Mutations in an antibody Fv designed against Borrelia acylphosphatase

Target, acylphosphatase from Borrelia garinii subsp. bavariensis: MYKQQYFISGKVQGVGFRFFTEQIANNMKLKGFVKNLNDGRVEIVAFFNTNEQMKKFEKLLKNGNKYSNIENIEKKTLDENYPFQFNNFKIYY

Starting Fv: VH: QVQLKESGPGLVAPSQSLSITCTVSGLSLTEYVDNWVRQPPGKGLEWLGMIEDDGDKGYNSTLKSRLSISKDNSKSQIFLKMNSLQTIDDARYYCVRRDPETNSFGYWGQGTLVTVSA VL: QAVVTQESALTTSPGETVTLTCRSSTGAVTSGYHANWVQEKPDHLFTGLIGATNKRAPGVPARFSGSLIGDKAALTITGAQTEDEAIYFCALEELVLWVFGGGTKLTVL

Folding the sequences together gives this model.
């Protein structure tokens, strides 16, 4: 229902942030991915069934892990026709 | 090591469907991404879509409505189906496996030529 | 859909350094997405050169390197050889989907 793209800025690469994100997403049974971008940001794509699920995910992300420091989260809604089908949530490298 | 071979119909009537099989042999990796790519005669490459070892798949946005990619792991085969072919779909069709270490388009089949004619 | 733009043709000489570039209409390179490079020789001989923007594929000569330059992905051939005469395609990734550029024909004279 809700397909969201996030760009996470700050101290978020090389600090276990992708693993942290995967743990949250797996616990919530979300589909999508997390990956590092060449500009130092982390990209997250996640599919949500409800607005409440989406807000819970965003809140947990904003808390971060022990080693990360989040400066900004940019959020974009993906087209319903985004042509990728995910069965789980995974880390891309 | 890894070898890919495409097998397709060669000639397809307009408005019909294309089915191509990619057979993968050699050492199998547990995490792989296979792609379909085509090259029309005298033109460049066009990415059609991909399928991962766990069945996740993505498609070229402009062709999504006509494409279906699937696989049979027990036979080490990946399938491309494309509907409603026209002469603009004339091309050599390739399956391509990305190298897991570098993510490069490192393993190419020989390609199979598909011609759409009356 | 993104349009990925490459030089249509470049000419170099043996021993020279040449750089091929690749840009996306959506600004995918500026947004930090990865690029791959592929070489085509006759007859339909494709070789993956670079993945993940700057990672050389196994067996690819060290004279090939990938980088980012401004808003473009770049393939640099340091000390071009006559056998490097080929067509070079970039592919730009965005949201785990790929678009190829039109290809650059490199002539080595």
């Amino acid at each position: 229902m809700y397909k969201q793209q996030y760009f996470i800025s700050g101290k978020v690469q090389g600090v276990g942030f992708r693993f942290f994100t995967e743990q949250i997403a797996n616990n919530m049974k979300l589909k999508g991915f997390v990956k590092n971008l060449n500009d130092g940001r982390v990209e997250i794509v996640a599919f949500f069934n409800t607005n409440e699920q989406m807000k819970k995910f965003e809140k947990l992300l904003k808390n971060g892990n022990k080693y990360s420091n989040i400066e900004n989260i940019e959020k974009k809604t993906l087209d319903e026709n985004y042509p990728f089908q995910f069965n789980n949530f995974k880390i891309y490298y | 090591q890894v070898q890919l071979k495409e097998s397709g119909p060669g000639l397809v009537a307009p408005s019909q469907s294309l089915s191509i099989t990619c057979t993968v042999s050699g050492l199998s990796l547990t995490e792989y991404v296979d792609n379909w790519v085509r090259q029309p005669p005298g033109k460049g490459l066009e990415w059609l879509g991909m399928i991962e070892d766990d069945g996740d798949k993505g498609y070229n946005s402009t062709l999504k409505s006509r494409l279906s990619i699937s696989k049979d792991n027990s036979k080490s085969q990946i399938f491309l189906k494309m509907n409603s072919l026209q002469t603009i779909d004339d091309a050599r069709y390739y399956c391509v496996r990305r190298d897991p270490e570098t993510n490069s388009f490192g393993y190419w089949g020989q390609g199979t030529l598909v011609t759409v004619s009356a | 859909q993104a349009v990925v733009t490459q030089e249509s043709a470049l000419t170099t000489s043996p021993g020279e350094t040449v750089t091929l570039t690749c840009r996306s209409s959506t600004g995918a390179v500026t947004s930090g997405y990865h690029a791959n490079w592929v070489q085509e020789k006759p007859d339909h001989l494709f070789t993956g050169l670079i993945g993940a923007t700057n990672k050389r594929a196994p067996g690819v000569p060290a004279r090939f390197s990938g980088s980012l330059i401004g808003d473009k992905a770049a393939l640099t051939i340091t000390g071009a050889q006559t056998e490097d005469e080929a067509i070079y395609f970039c592919a730009l990734e965005e949201l785990v989907l790929w678009v190829f550029g039109g290809g650059t024909k490199l002539t080595v004279l």

The site spans a face of the target's strands, including Phe33, Lys35, Glu43 and Lys90, and loops around Asn38, Tyr82 to Asn88, and Tyr92. Numbering is sequential along each chain; binder residues are marked heavy or light, and all others are the target's. Every structure and binding outcome here comes from computation, not experiment. Each variant is compared with its parent, the best design so far.

(1) Tryptophan in place of heavy Tyr59, whose backbone hydrogen-bonds to Pro83, accompanies glutamine in place of light His34, which bonds to Asn38. The variant is expected to surpass the parent in binding, and replaces it. Tryptophan keeps the backbone bond and lies against Pro83, Phe84 and Gln85, while glutamine only grazes the target. The larger ring plausibly helps, though neither mutation is tested alone.

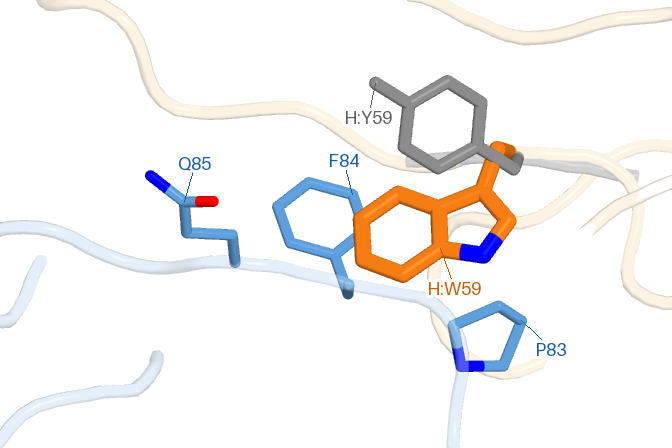
Tryptophan in place of heavy Tyr59 beside Pro83, Phe84 and Gln85, with the old side chain gray, the new orange and the target blue. Dashes in these pictures mark polar contacts in a single prediction; the discussion ignores those that don't recur across predictions.

(2) This variant has glutamine in place of heavy Glu52 and isoleucine in place of heavy Asp56. Both acids pair with Lys90, and they bond to Tyr92 and Asn87, respectively. The mutations are predicted to benefit binding and are carried forward. Glutamine bonds to the backbone of Ile91 and Tyr93, and isoleucine contacts Phe86, Lys90 and Tyr92. Relief of crowding among neighbouring acids may outweigh the lost salt bridges.

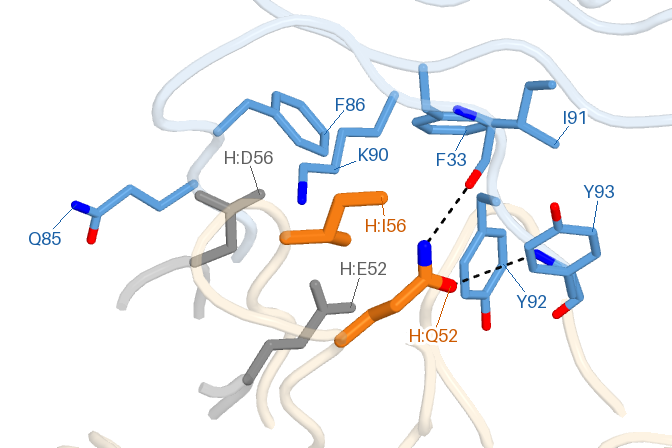
Glutamine at heavy 52 and isoleucine at heavy 56, near Phe86, Lys90 and Tyr92.

(3) Threonine in place of heavy Gly55, a backbone partner of Asn87, joins glutamine in place of light Leu95, which rests on Tyr82 and Phe84. Predicted binding deteriorates sharply. Threonine adds contact with Asn88 and Lys90, but glutamine scarcely reaches the aromatic rings. Lost hydrophobic packing or strain in the heavy-chain loop could be responsible.

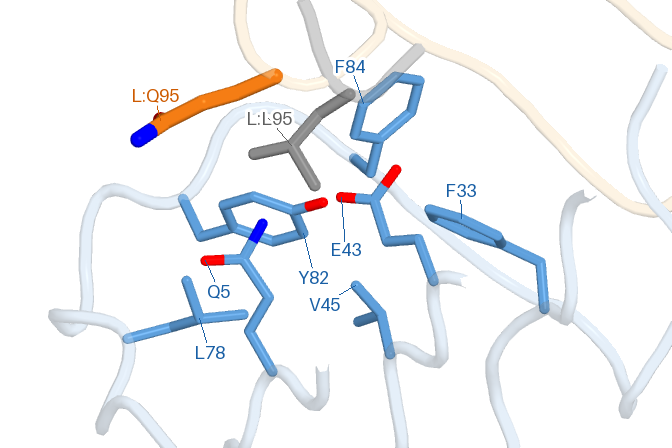
Glutamine in place of light Leu95, near Tyr82 and Phe84.

(4) Aspartate returns in place of heavy Ile56, which contacts Phe86, Lys90 and Tyr92. Modelled affinity is higher, making this the parent. Aspartate stays against Phe86 and bonds to Tyr92 and the Asn87 backbone, which suggests a preference for a hydrogen-bond acceptor. Heavy Gln52, now bonding to Lys90 and Tyr92, is the only difference from variant 1, so it is favorable on its own.

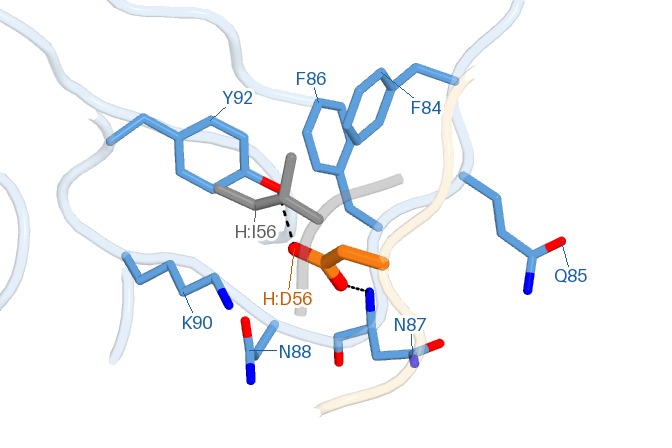
Aspartate in place of heavy Ile56, near Phe86, Asn87 and Tyr92.

(5) Glutamate in place of heavy Val33, which has no steady contact, comes with leucine in place of light Val96, which touches Phe33, Phe84 and Tyr92. The variant is expected to outperform the parent, and both mutations are kept. Leucine additionally reaches Lys35 and Phe86, probably filling this aromatic pocket better. Glutamate makes no lasting contact, but an indirect contribution remains possible.

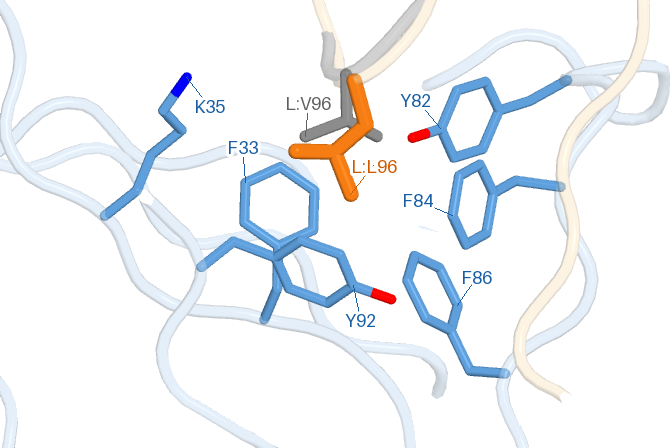
Leucine in place of light Val96, among Phe33, Lys35, Phe84, Phe86 and Tyr92.

(6) Asparagine in place of heavy Lys57, which meets Gln85 through backbone and side chain, is paired with arginine in place of light Leu96, the pocket residue. The pair is predicted to harm binding. Asparagine retains only the backbone bond. Arginine still touches the rings but brings positive charge near Lys90, a likely penalty.

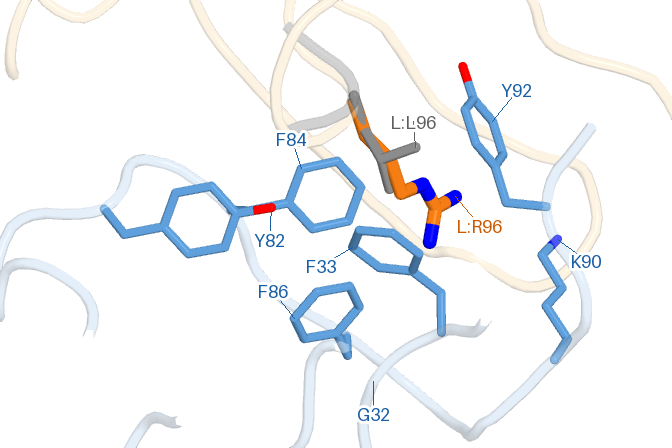
Arginine in place of light Leu96, near Phe33, Phe86, Lys90 and Tyr92.

(7) Here arginine in place of light Leu95, which contacts Gln5, Leu78 and Tyr82, accompanies phenylalanine in place of light Leu97, which contacts Tyr82 and Pro83. Computed binding weakens. Arginine preserves the contacts but approaches Lys76, while phenylalanine trades Tyr82 for Phe84. Either charge repulsion or altered packing may explain the decline.

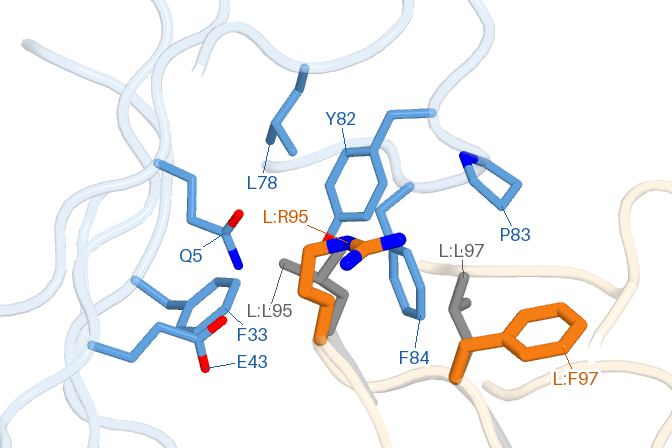
Arginine at light 95 and phenylalanine at light 97, near Leu78, Tyr82, Pro83 and Phe84.

(8) The mutations are valine in place of heavy Glu31, which grazes Lys90, and threonine in place of heavy Arg98, which grazes Tyr93. Predicted affinity is about the same, and the parent stands. Neither replacement holds a contact, suggesting that both positions are peripheral.

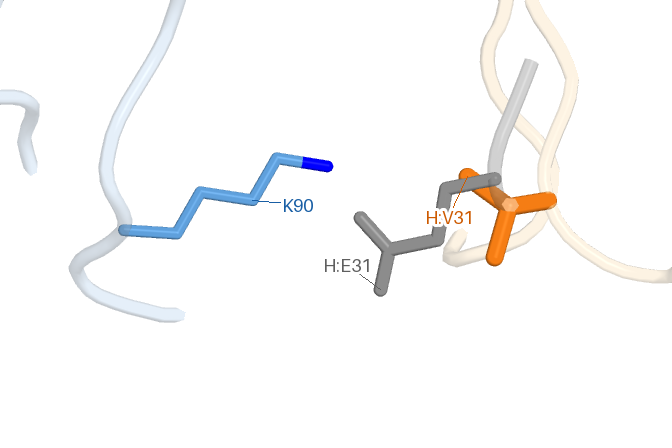
Valine in place of heavy Glu31, shown with Lys90.

(9) With threonine in place of heavy Lys57, the Gln85 partner, and isoleucine in place of heavy Arg98, at the fringe near Tyr93, the variant is expected to roughly equal the parent, which is retained. Threonine keeps the backbone bond without the packing, and isoleucine has no steady contact. The lysine side chain appears dispensable, pointing toward arginine as the liability in variant 6.

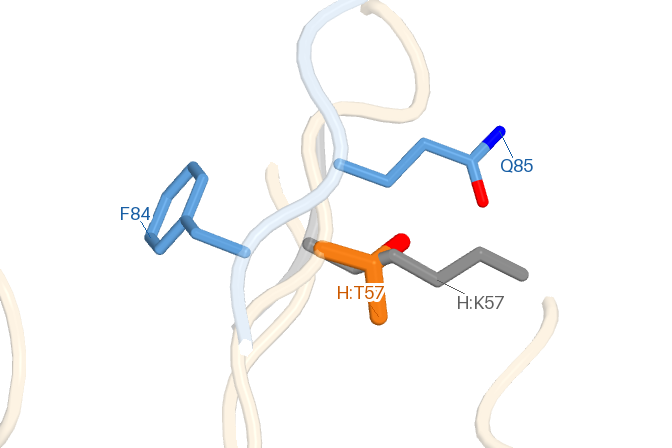
Threonine in place of heavy Lys57, beside Phe84 and Gln85.

(10) Arginine in place of heavy Gln52, which bonds to Lys90 and rests on Tyr92, joins isoleucine in place of heavy Lys57, beside Gln85. The mutations are predicted to be inconsequential for binding and are not kept. The backbone bond to Gln85 again survives. Arginine lies near Lys90, but its hydrogen bond and packing with Tyr92 may offset the repulsion.

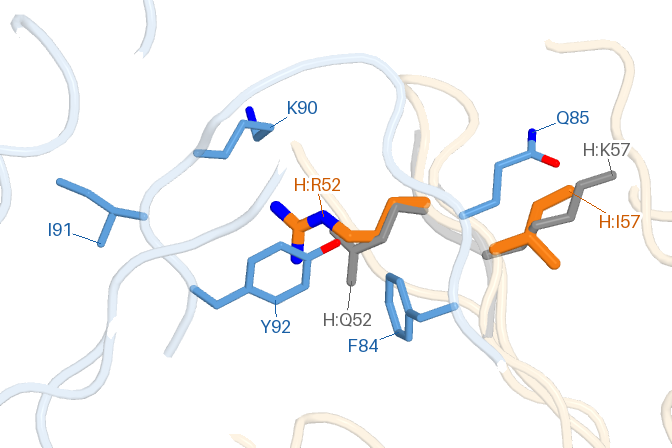
Arginine at heavy 52 and isoleucine at heavy 57, near Gln85, Lys90 and Tyr92.

(11) Aspartate in place of light Gly32, a backbone partner of Asn38, comes with phenylalanine in place of light Leu96, in the aromatic pocket. Modelled binding deteriorates greatly. Aspartate bonds to Lys35 and Asn38, but light Ser31 and light Tyr33 lose their bonds to Arg41 and Gln5. Phenylalanine touches the rings but not Lys35. A displaced loop or an overfilled pocket could account for the result.

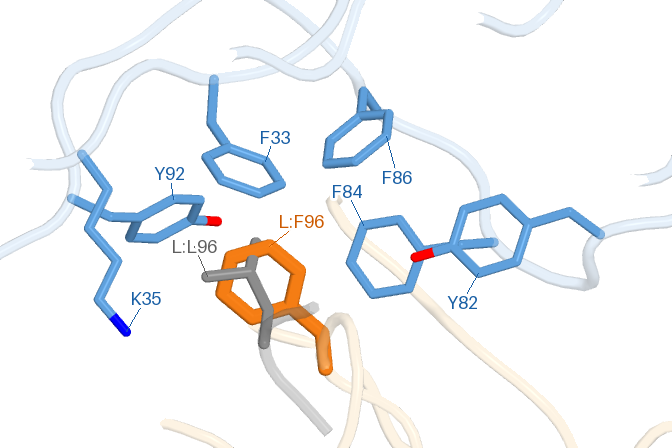
Phenylalanine in place of light Leu96, among Phe33, Phe84, Phe86 and Tyr92.

(12) Valine in place of heavy Asp54, which bonds to Asn87 and Asn88 and pairs with Lys90, accompanies aspartate in place of light Tyr33, which bonds to Gln5, Asn38 and Glu43 and covers Leu37. Computed affinity is far lower. Valine keeps only the backbone bond to Asn87, aspartate holds no contact, and nearby light-chain bonds to Asn38 and Arg41 disappear. A short acid probably suits the Glu43 neighbourhood poorly, though the lost salt bridge may also matter.

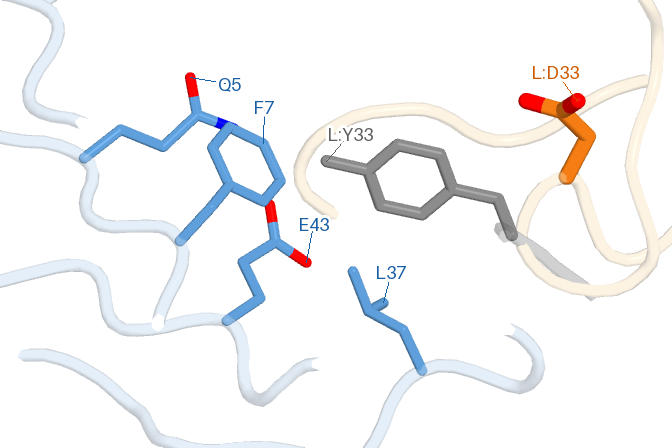
Aspartate in place of light Tyr33, near Gln5, Leu37 and Glu43.

(13) This variant has asparagine in place of light Gln34, which brushes Lys35, Asn38 and Tyr93, and valine in place of light Leu97, which lies on Tyr82 and Pro83. It is expected to fall short of the parent in binding. Asparagine remains marginal, and valine only skims Pro83. Loss of Tyr82 contact, shared with variant 7, is a plausible cause.

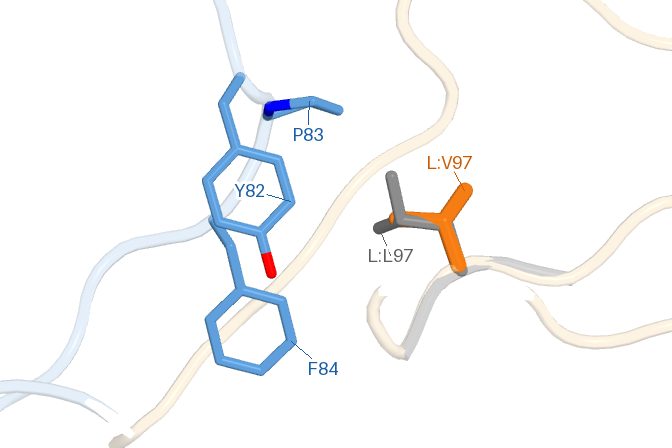
Valine in place of light Leu97, near Tyr82 and Pro83.

(14) Tyrosine in place of heavy Asp56, which engages Phe86, Asn87 and Tyr92, is combined with asparagine in place of light Tyr33, the partner of Gln5, Leu37, Asn38 and Glu43. The pair is predicted to be very harmful to binding. No reliable bound structure emerges, so contacts cannot explain the result, although both variants lacking light Tyr33 fare badly.

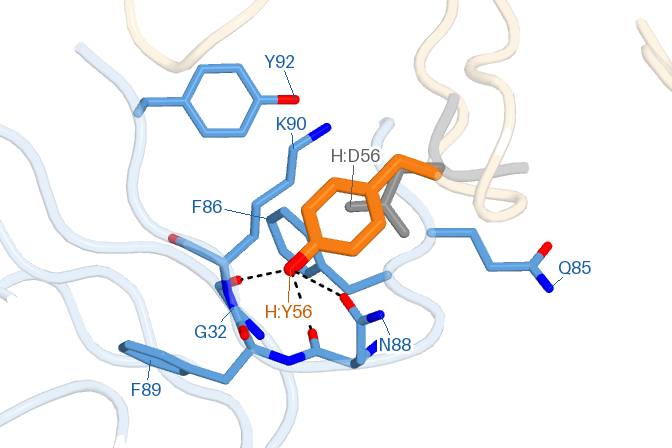
Tyrosine in place of heavy Asp56, shown with Phe86, Lys90 and Tyr92.

(15) Phenylalanine in place of heavy Gly58, which grazes Pro83 and Phe84, joins glycine in place of light Thr53, which bonds to Asn38. Predicted binding drops steeply. The Asn38 bond disappears, and the new ring contacts Phe84, Phe86 and Tyr92 while heavy Met50 and light Leu96 lose Phe84. The added bulk may displace existing packing.

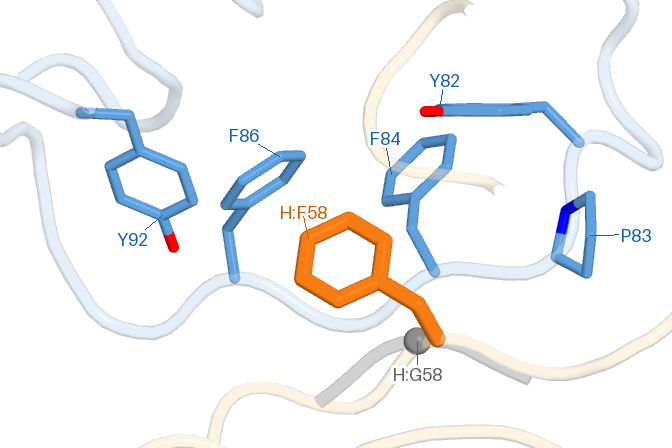
Phenylalanine in place of heavy Gly58, near Phe84, Phe86 and Tyr92.

The best design is variant 5, carrying heavy Glu33, Gln52 and Trp59 and light Gln34 and Leu96. Its interface is confidently modelled, and it is predicted to bind far better than the start.

Final Fv: VH: QVQLKESGPGLVAPSQSLSITCTVSGLSLTEYEDNWVRQPPGKGLEWLGMIQDDGDKGWNSTLKSRLSISKDNSKSQIFLKMNSLQTIDDARYYCVRRDPETNSFGYWGQGTLVTVSA VL: QAVVTQESALTTSPGETVTLTCRSSTGAVTSGYQANWVQEKPDHLFTGLIGATNKRAPGVPARFSGSLIGDKAALTITGAQTEDEAIYFCALEELLLWVFGGGTKLTVL

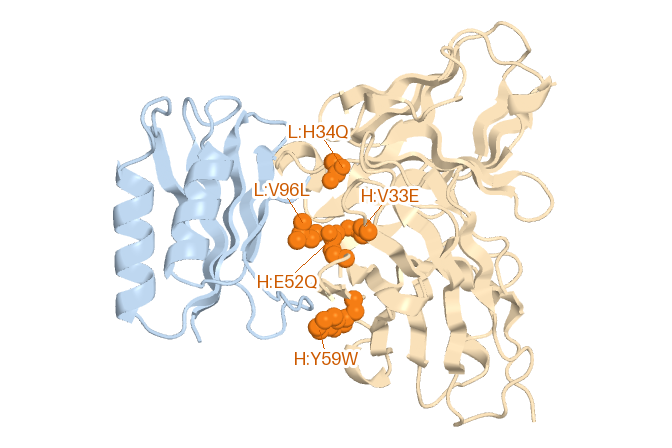
The final complex, with the target pale blue, the binder pale orange and side chains that differ from the start as orange spheres.

Although paired mutations leave most individual roles inferred, the predictions favor aliphatic packing on this target's aromatic surface: leucines at light 95 and 97 against Tyr82, and at light 96 among Phe33, Phe84, Phe86 and Tyr92. They also favor a large ring at heavy 59 over Pro83 and a tyrosine at light 33 reaching Gln5, Leu37 and Glu43. Around Asn87, Lys90 and Tyr92, the preferred arrangement is glutamine at heavy 52 with aspartates at heavy 54 and 56, while light Thr53 supplies a bond to Asn38. Heavy 31, 57 and 98 appear tolerant. The predictions argue against positive charge at light 95 or 96, an aromatic ring at light 96, a shorter side chain at light 33 or 97, and replacing the glycines at heavy 55, heavy 58 and light 32.